Nanobody design against methionine–tRNA ligase

The target is methionine–tRNA ligase from Nitrososphaeria, possibly a single domain of it: MSKEVPFEEFSRLDIRIGKIVDAQQIAGSKKLIKLTIDIGGVMKTSVAGIGDNYKPDQLSSKLVAIVTNLKPRKVFGIESEVMILAALDGPNVSILQPDKQVSAGSKVT

The starting nanobody, numbered sequentially along the chain, is: QVQLVESGGGLVQVGGSLRLSCVVSGSGFLFAVIGWYRQAPGKRREMVADIDPMGVANYAGSVKGRFTISRDNAKKTSYLQMNNVKPEDTGVYYCRLELFDSYWGQGTQVTVSS

Here is the predicted structure of the unmutated complex.
């Protein structure tokens, strides 16, 4: 089985930096956090399973890498429009952030 | 290209358990939503469960509390653990990979007998 991905397939992903402007725990779930994310003037919702590692008040104003062009999913009645990117290391979940400050909406390559 | 192969189907008694596997080859698994769907003869294919790259799962009401979806990113495999099965769980179970397009496996038959 090939582990390689053609660049054309990778380039189909629209990955950007978003700024978390609001975060709320989802009622009935300890793991799910509803995020409102600014992507350069457009607000999008993400439902992320990061609640074991983050409290909502820790997330406000953070930058995060996101995939913007996946089909939305309804999770706990909430439409999740974008997916945040995070490193998964066993039980540890760490959101991916730019090393230096960049604007919300900046492209990731 | 993306290929999905389901396995683990078969005959199971009411109240029993069965574990389905979906092995994905090719690219896209790590970023995709992986879903399990089922279709009984003469009925529409219906969603059973799906799971996103972060492990966030959704379930159809008819299977909630009885079925568990999981994914193993290292093996590019999704599992559907079916517990306390009922006759209405009988059908062909399909794995779906959703990224830009939908990709489907060939299906695996599950038959629940009394």
């Amino acid at each position: 089985m090939s582990k390689e991905v053609p660049f054309e397939e990778f380039s189909r992903l629209d990955i950007r930096i978003g700024k978390i402007v609001d975060a709320q725990q989802i009622a009935g779930s300890k793991k799910l956090i509803k995020l409102t994310i600014d992507i350069g003037g457009v607000m999008k919702t993400s439902v992320a399973g990061i609640g074991d590692n983050y409290k909502p008040d820790q997330l406000s104003s953070k930058l995060v890498a996101i995939v913007t062009n996946l089909k939305p999913r309804k999770v706990f009645g909430i439409e999740s429009e974008v997916m945040i990117l995070a490193a998964l290391d066993g039980p540890n979940v760490s959101i991916l952030q730019p090393d230096k400050q960049v604007s919300a909406g900046s492209k990731v390559t | 290209q993306v290929q999905l192969v389901e396995s683990g189907g078969g005959l199971v008694q009411v109240g029993g358990s069965l574990r389905l596997s979906c092995v994905v080859s090719g690219s896209g698994f790590l970023f995709a939503v992986i879903g399990w769907y089922r279709q009984a003869p003469g009925k529409r294919r219906e969603m059973v469960a799906d799971i996103d790259p972060m492990g966030v799962a959704n379930y159809a009401g008819s299977v909630k509390g009885r079925f568990t979806i999981s994914r193993d990113n290292a093996k590019k495999t999704s599992y559907l653990q079916m517990n306390n099965v009922k006759p209405e769980d009988t059908g062909v179970y399909y794995c779906r990979l959703e990224l830009f397009d939908s990709y489907w496996g060939q299906g695996t038959q599950v038959t629940v007998s009394s």

Every structure and outcome here is a computed prediction, and none is a laboratory measurement.

The first round makes the replacement F31G, and predicted binding goes down. The binder's Phe31, in CDR1, lies against the target's Leu13, and with glycine there the nanobody has no reliable placement. Removing the ring probably leaves a nonpolar patch uncovered, and glycine may also loosen the loop. The starting design remains the baseline.

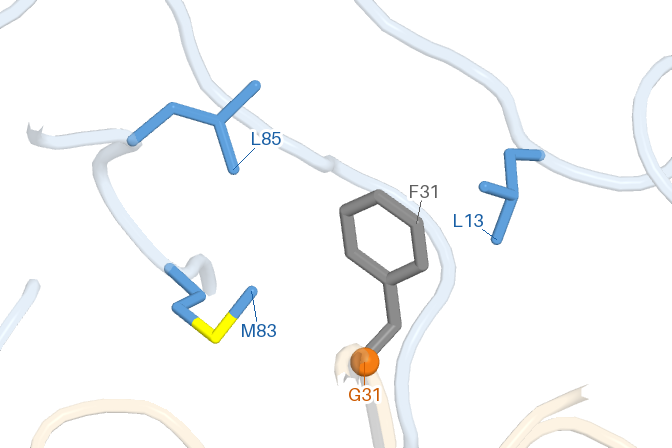
F31G laid onto the earlier design's pose beside target Leu13, Met83 and Leu85, with the old side chain in gray, the new in orange and target residues in blue. Each close-up shows one of several predicted models, with close polar atoms joined by dashes; the text goes by what most predictions agree on, which may be fewer bonds.

With L99N + S102T in round two, the complex is predicted to form more readily. In CDR3, Leu99 only grazes the target's Leu13 and Leu70, and Ser102 has no lasting contact, whereas Asn99 and Thr102 both brush target Lys71. Elsewhere in the binder, Phe31 gains target Met83, and Arg96 no longer sits close to Lys71. Relief of that like-charge repulsion may help, though the two replacements cannot be separated. Both enter the baseline.

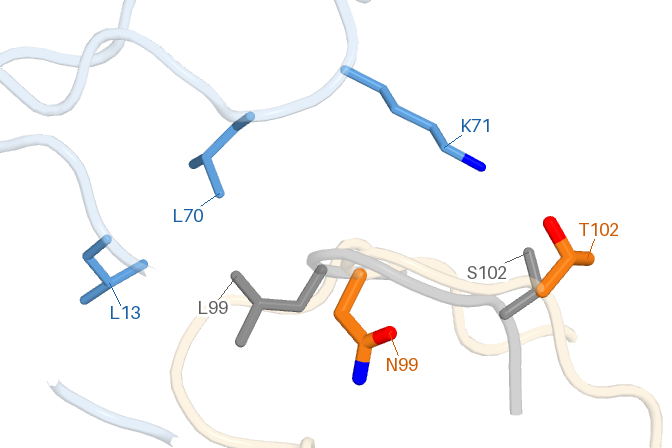
L99N + S102T with target Leu13, Leu70 and Lys71.

In round three, S27E + F31L + M54I is predicted to perform far worse than the baseline. The binder's Ser27 donates or accepts a hydrogen bond at target Glu9, where a glutamate would bring two negative charges together. Phe31 covers target Leu13 and Met83, while Met54 in CDR2 reaches Met83, Ala86 and Leu88, which a shorter, branched isoleucine might fit poorly. The variant has no dependable pose, and any of these changes could contribute. All are dropped.

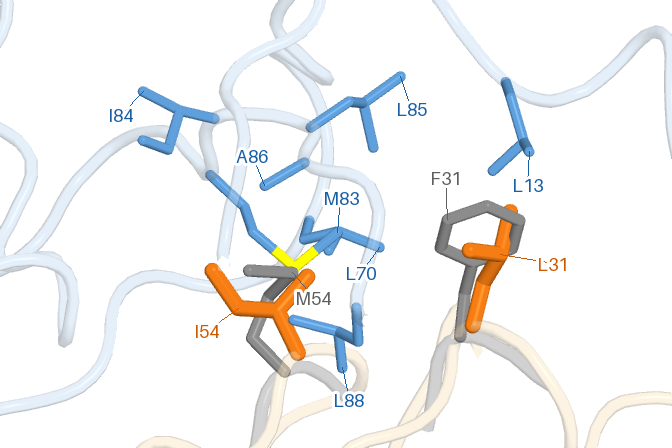
M54I and F31L with target residues including Leu13, Met83, Ala86 and Leu88.

After F31I in round four, the modelled interface is plausibly less stable. Isoleucine keeps the position hydrophobic, yet no convincing arrangement replaces the one with Phe31 on target Leu13 and Met83. Hydrophobicity alone seems insufficient, and the reach and flat face of the ring may matter. Phe31 stays.

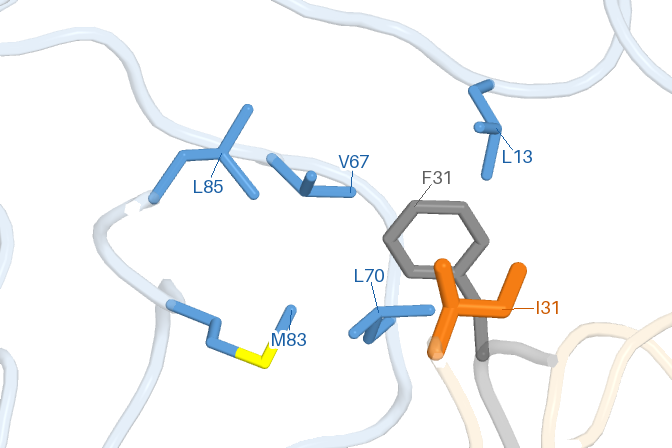
F31I with target Leu13, Val67, Leu70, Met83 and Leu85.

Under F100L in round five, predicted affinity holds about steady. Leucine at this CDR3 position keeps the phenylalanine's packing on target Arg12 and Leu13 and adds Asn69 and Leu70. The binder's Phe31 picks up Leu85, and its Met54 trades Ala86 for Gly49 and Ile50. A ring is apparently dispensable at position 100, but the extra contacts bring no clear gain, so the baseline is unchanged.

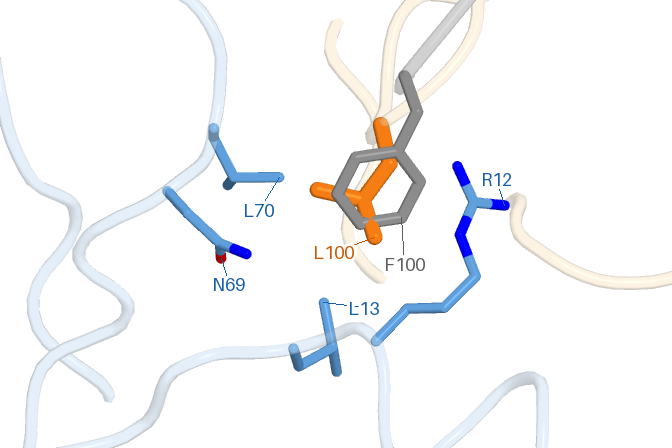
F100L with target Arg12, Leu13, Asn69 and Leu70.

Round six tests D52S, and predicted binding falls sharply. Asp52 in CDR2 lies against target Arg73 and forms a salt bridge with it. Serine is shorter and uncharged, and the variant finds no settled position. This salt bridge looks like an anchor, one that the binder's nearby Asp50 cannot make up for. Asp52 is retained.

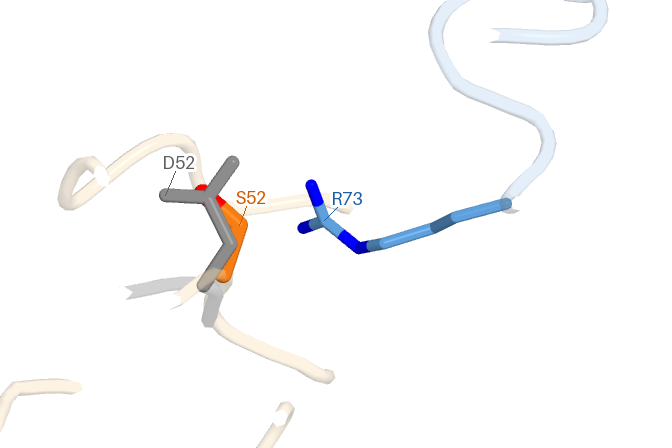
D52S laid onto the earlier design's pose, with target Arg73.

With F100N in round seven, the complex is expected to form much less readily. The packing of Phe100 on target Arg12 and Leu13 gives way to an uncertain pose. Since leucine is tolerated here, the likely problem is polarity: an amide is a poor partner for Leu13 and the aliphatic stem of Arg12, and it is costly to strip of water. The replacement is discarded.

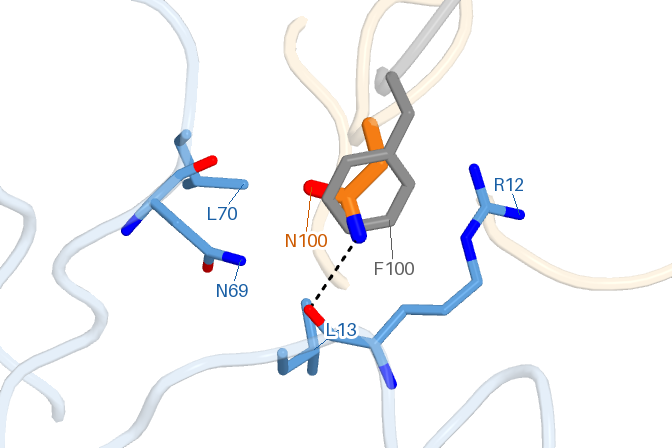
F100N with target Arg12, Leu13, Asn69 and Leu70.

In round eight, D50S + V56I fares far worse than the baseline in the prediction. Both CDR2 positions engage target Arg73, Asp50 through a salt bridge and Val56 through a backbone hydrogen bond, and Val56 also rests on target Leu32. The variant cannot be placed with confidence. Losing the charge is a natural suspect given D52S, but crowding by the larger isoleucine cannot be excluded. Neither is kept.

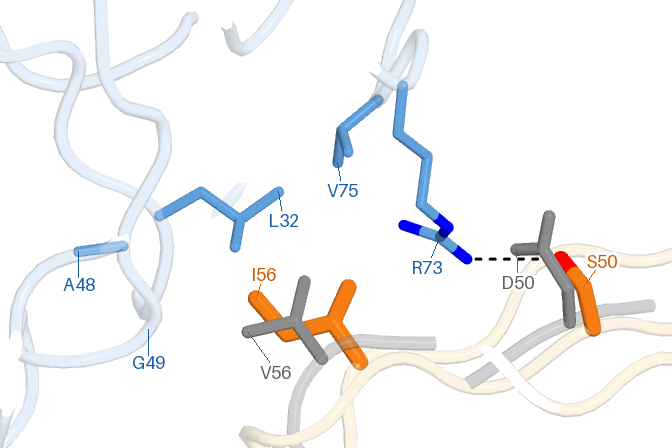
V56I and D50S with target Leu32, Ala48, Gly49, Arg73 and Val75.

F31L on its own, in round nine, gives a predicted interface that is plausibly less stable. Like isoleucine, leucine fails to support a clear pose where phenylalanine covers target Leu13 and Met83, again suggesting a need for the ring. The loss is smaller than in round three, so S27E, M54I or both probably added to that one. The baseline stands.

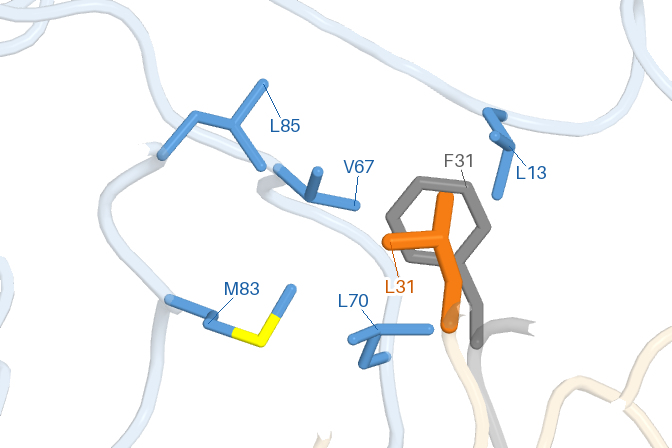
F31L with target Leu13, Val67, Leu70, Met83 and Leu85.

Under N58D + N99D in round ten, computed affinity is essentially unchanged. Asn58 in CDR2 hydrogen-bonds to the backbone of target Lys74, while Asp58 only skims the stretch from Arg73 to Phe76. Asp99 stays at the fringe of target Lys71, and the binder's Asp50 gains a backbone hydrogen bond to Arg73. Neither new carboxylate forms a salt bridge, so merely placing negative charge near these basic residues seems to offer little. The pair is not adopted.

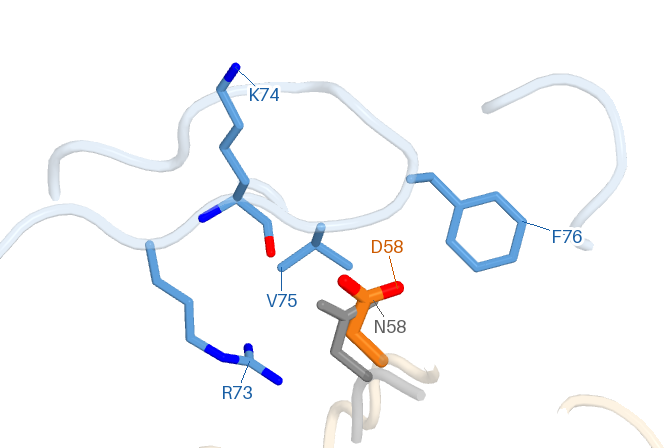
N58D with target Arg73, Lys74, Val75 and Phe76.

Round eleven brings N58L + F100L, and predicted binding moves up. Leu58 gives up the hydrogen bond to target Lys74 and packs on Arg73 and Val75, while Leu100 again spans Arg12, Leu13, Asn69 and Leu70. The binder's Ser27 gains Val5, Phe31 gains Leu85, and Met54 exchanges Ala86 for Ile50. Because F100L alone is neutral, the gain probably comes from N58L, by itself or in concert with Leu100, and this target strand seems to reward nonpolar cover. Both join the baseline.

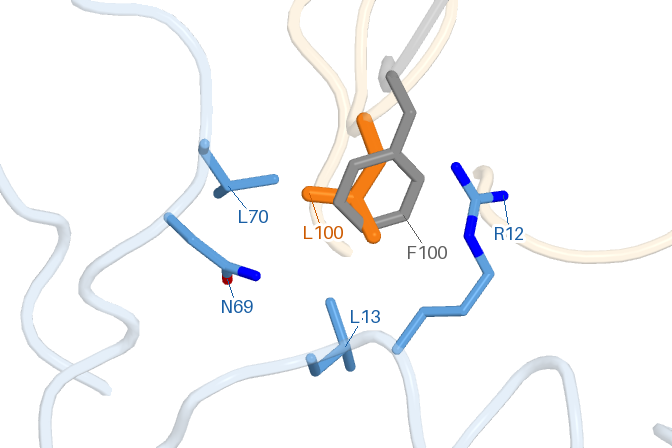
F100L with target Arg12, Leu13, Asn69 and Leu70.

With F31L + V33P in round twelve, the modelled complex forms far less readily. In the baseline, Phe31 lies on target Leu13 and Leu85 and Val33 on Arg73, but the variant has no trustworthy pose. F31L is already unfavorable alone, and proline may compound it by removing a backbone amide hydrogen and constraining the end of CDR1. Both are dropped.

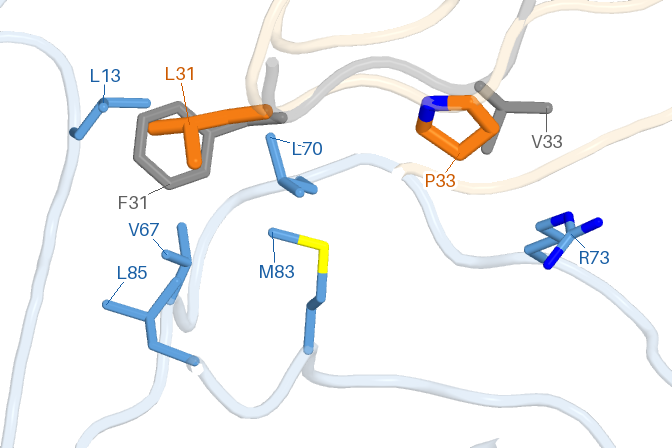
F31L + V33P with target residues including Leu13, Arg73 and Leu85.

In round thirteen, G55Y + L100H is predicted to do worse than the baseline. Gly55 in CDR2 only just reaches the target's Lys31, whereas Leu100 is well seated among Arg12, Leu13, Asn69 and Leu70. The variant's placement is uncertain. A polar histidine could be unwelcome for the same reason as asparagine, or tyrosine could strain a turn that suits glycine. The baseline keeps Gly55 and Leu100.

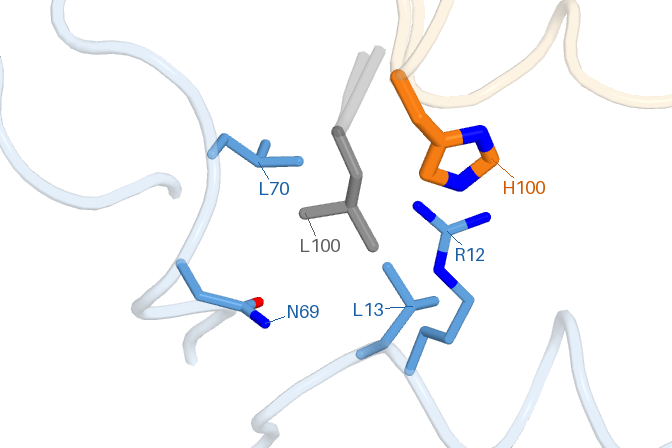
L100H with target Arg12, Leu13, Asn69 and Leu70.

After G28L in round fourteen, the computed interface is plausibly more stable. Gly28 in CDR1 has no persistent contact, but leucine reaches target Leu13, adding to the hydrophobic cover there. The binder's Phe31 gains Leu70, Leu58 gains Phe76, and Asn99 forms a backbone-to-backbone hydrogen bond with Lys71. Meanwhile its Ser27 loses Val5 and the hydrogen bond to Glu9, and Glu98 loses its salt bridge with Lys71, so those links appear expendable. Leu28 is carried forward.

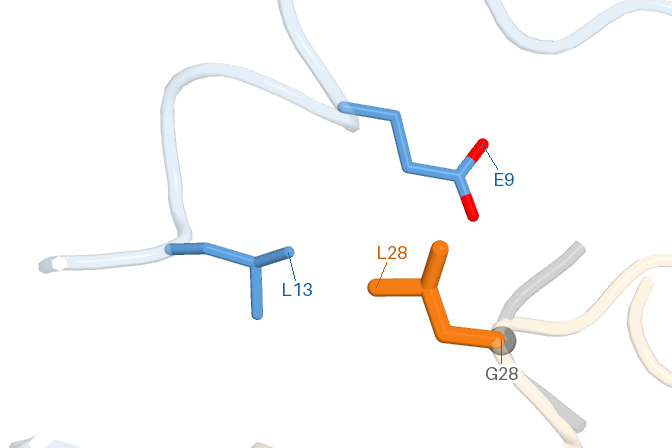
G28L with target Glu9 and Leu13.

Under S27Y + A57D + E98D in round fifteen, predicted affinity rises. Ser27 by now hardly meets target Glu9, while the much larger Tyr27 lies across Val5, Pro6 and Glu9. Asp57 remains marginal to Arg73, as alanine was, and Asp98 packs on Lys71 as glutamate did. The binder's Met54 loses target Ile84. The tyrosine's new surface is the most visible explanation, but it is not tested alone. All three go into the baseline.

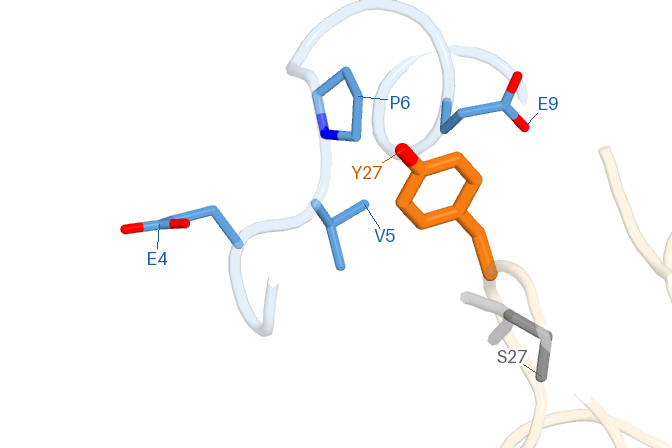
S27Y with target Glu4, Val5, Pro6 and Glu9.

Round sixteen tries F31Y, and predicted binding declines. Phe31 contacts target Leu13, Val67 and Leu70, and tyrosine keeps only Leu70. The added hydroxyl probably finds neither room nor a partner in this nonpolar pocket and displaces the ring. Being aromatic is evidently not enough, and Phe31 remains.

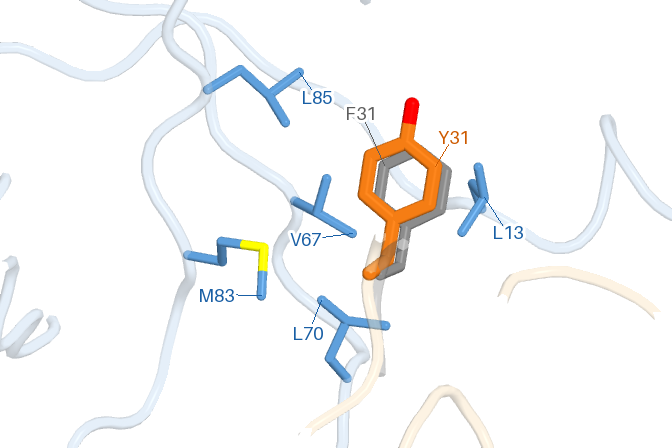
F31Y with target Leu13, Val67, Leu70, Met83 and Leu85.

With D50E + N99G in round seventeen, the complex is predicted to form much less readily. Glu50 keeps the salt bridge to target Arg73 but loses the backbone hydrogen bond. Gly99 preserves the main-chain bond to Lys71, and the binder's Thr102 gains a hydrogen bond to that lysine. CDR1, however, loosens: Tyr27 loses target Pro6, Leu28 loses Leu13 and Phe31 loses Val67. The longer acid may shift the nanobody, or glycine may slacken CDR3, but the contacts do not say which. Neither is retained.

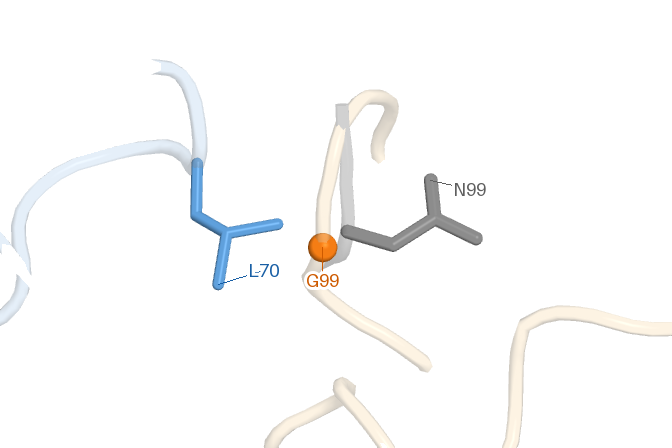
N99G with target Leu70.

In round eighteen, L30S performs on par with the baseline in the prediction. Neither leucine nor serine at this CDR1 position makes a lasting contact with the target, which fits the lack of effect. Leu30 stays.

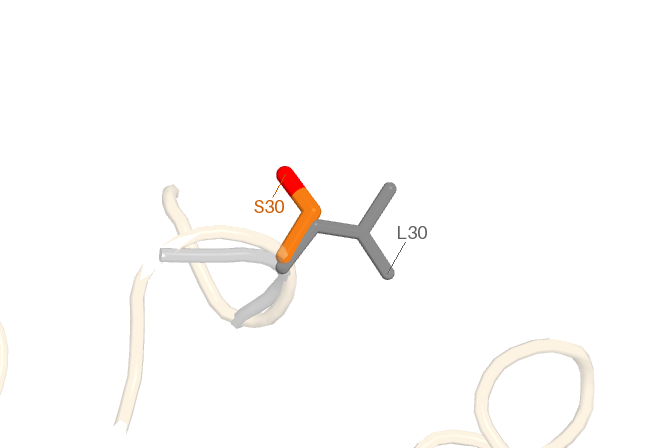
L30S, with no target residue close enough to be drawn.

The best design is the round fifteen baseline, carrying S27Y + G28L + A57D + N58L + E98D + L99N + F100L + S102T. It has a confidently modelled interface and is predicted to bind far better than the start.

Its sequence is: QVQLVESGGGLVQVGGSLRLSCVVSGYLFLFAVIGWYRQAPGKRREMVADIDPMGVDLYAGSVKGRFTISRDNAKKTSYLQMNNVKPEDTGVYYCRLDNLDTYWGQGTQVTVSS

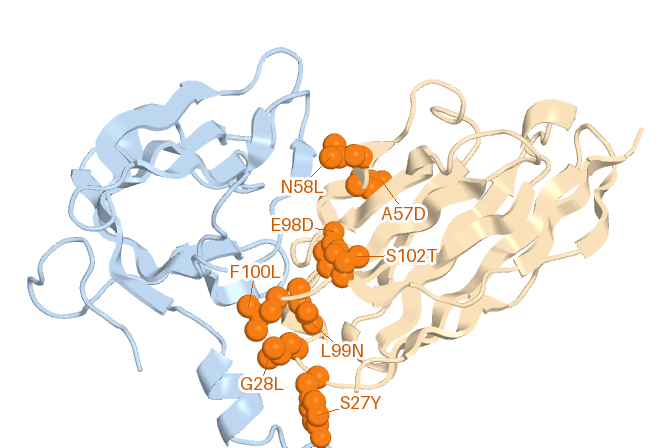
The whole final complex, with the target in pale blue, the binder in pale orange and side chains that differ from the start as orange spheres.

The predictions favor a binder that covers the hydrophobic patch around target Leu13 and holds target Arg73 with carboxylates. At the patch, binder position 31 wants phenylalanine, as glycine, isoleucine, leucine and tyrosine all do worse. Position 100 accepts phenylalanine or leucine, and leucine at 28 extends the cover. At Arg73, the models favor keeping Asp52 and probably Asp50, although the latter is only ever changed alongside another residue.

Around these anchors, the favored design has leucine at 58 against target Val75 and Phe76, and tyrosine at 27 over Val5 and Pro6, the latter supported only as part of a group. It also keeps Pro53, Met54 and Val56 on nonpolar target surface, a main-chain hydrogen bond from position 99 to Lys71, and a salt bridge from Asp101 to target Arg12, whose importance is untested. The predictions argue against altering Phe31, putting a polar side chain at 100 or removing the acids that face Arg73, and they give little reason to add charge without a well-placed partner or to work on position 30.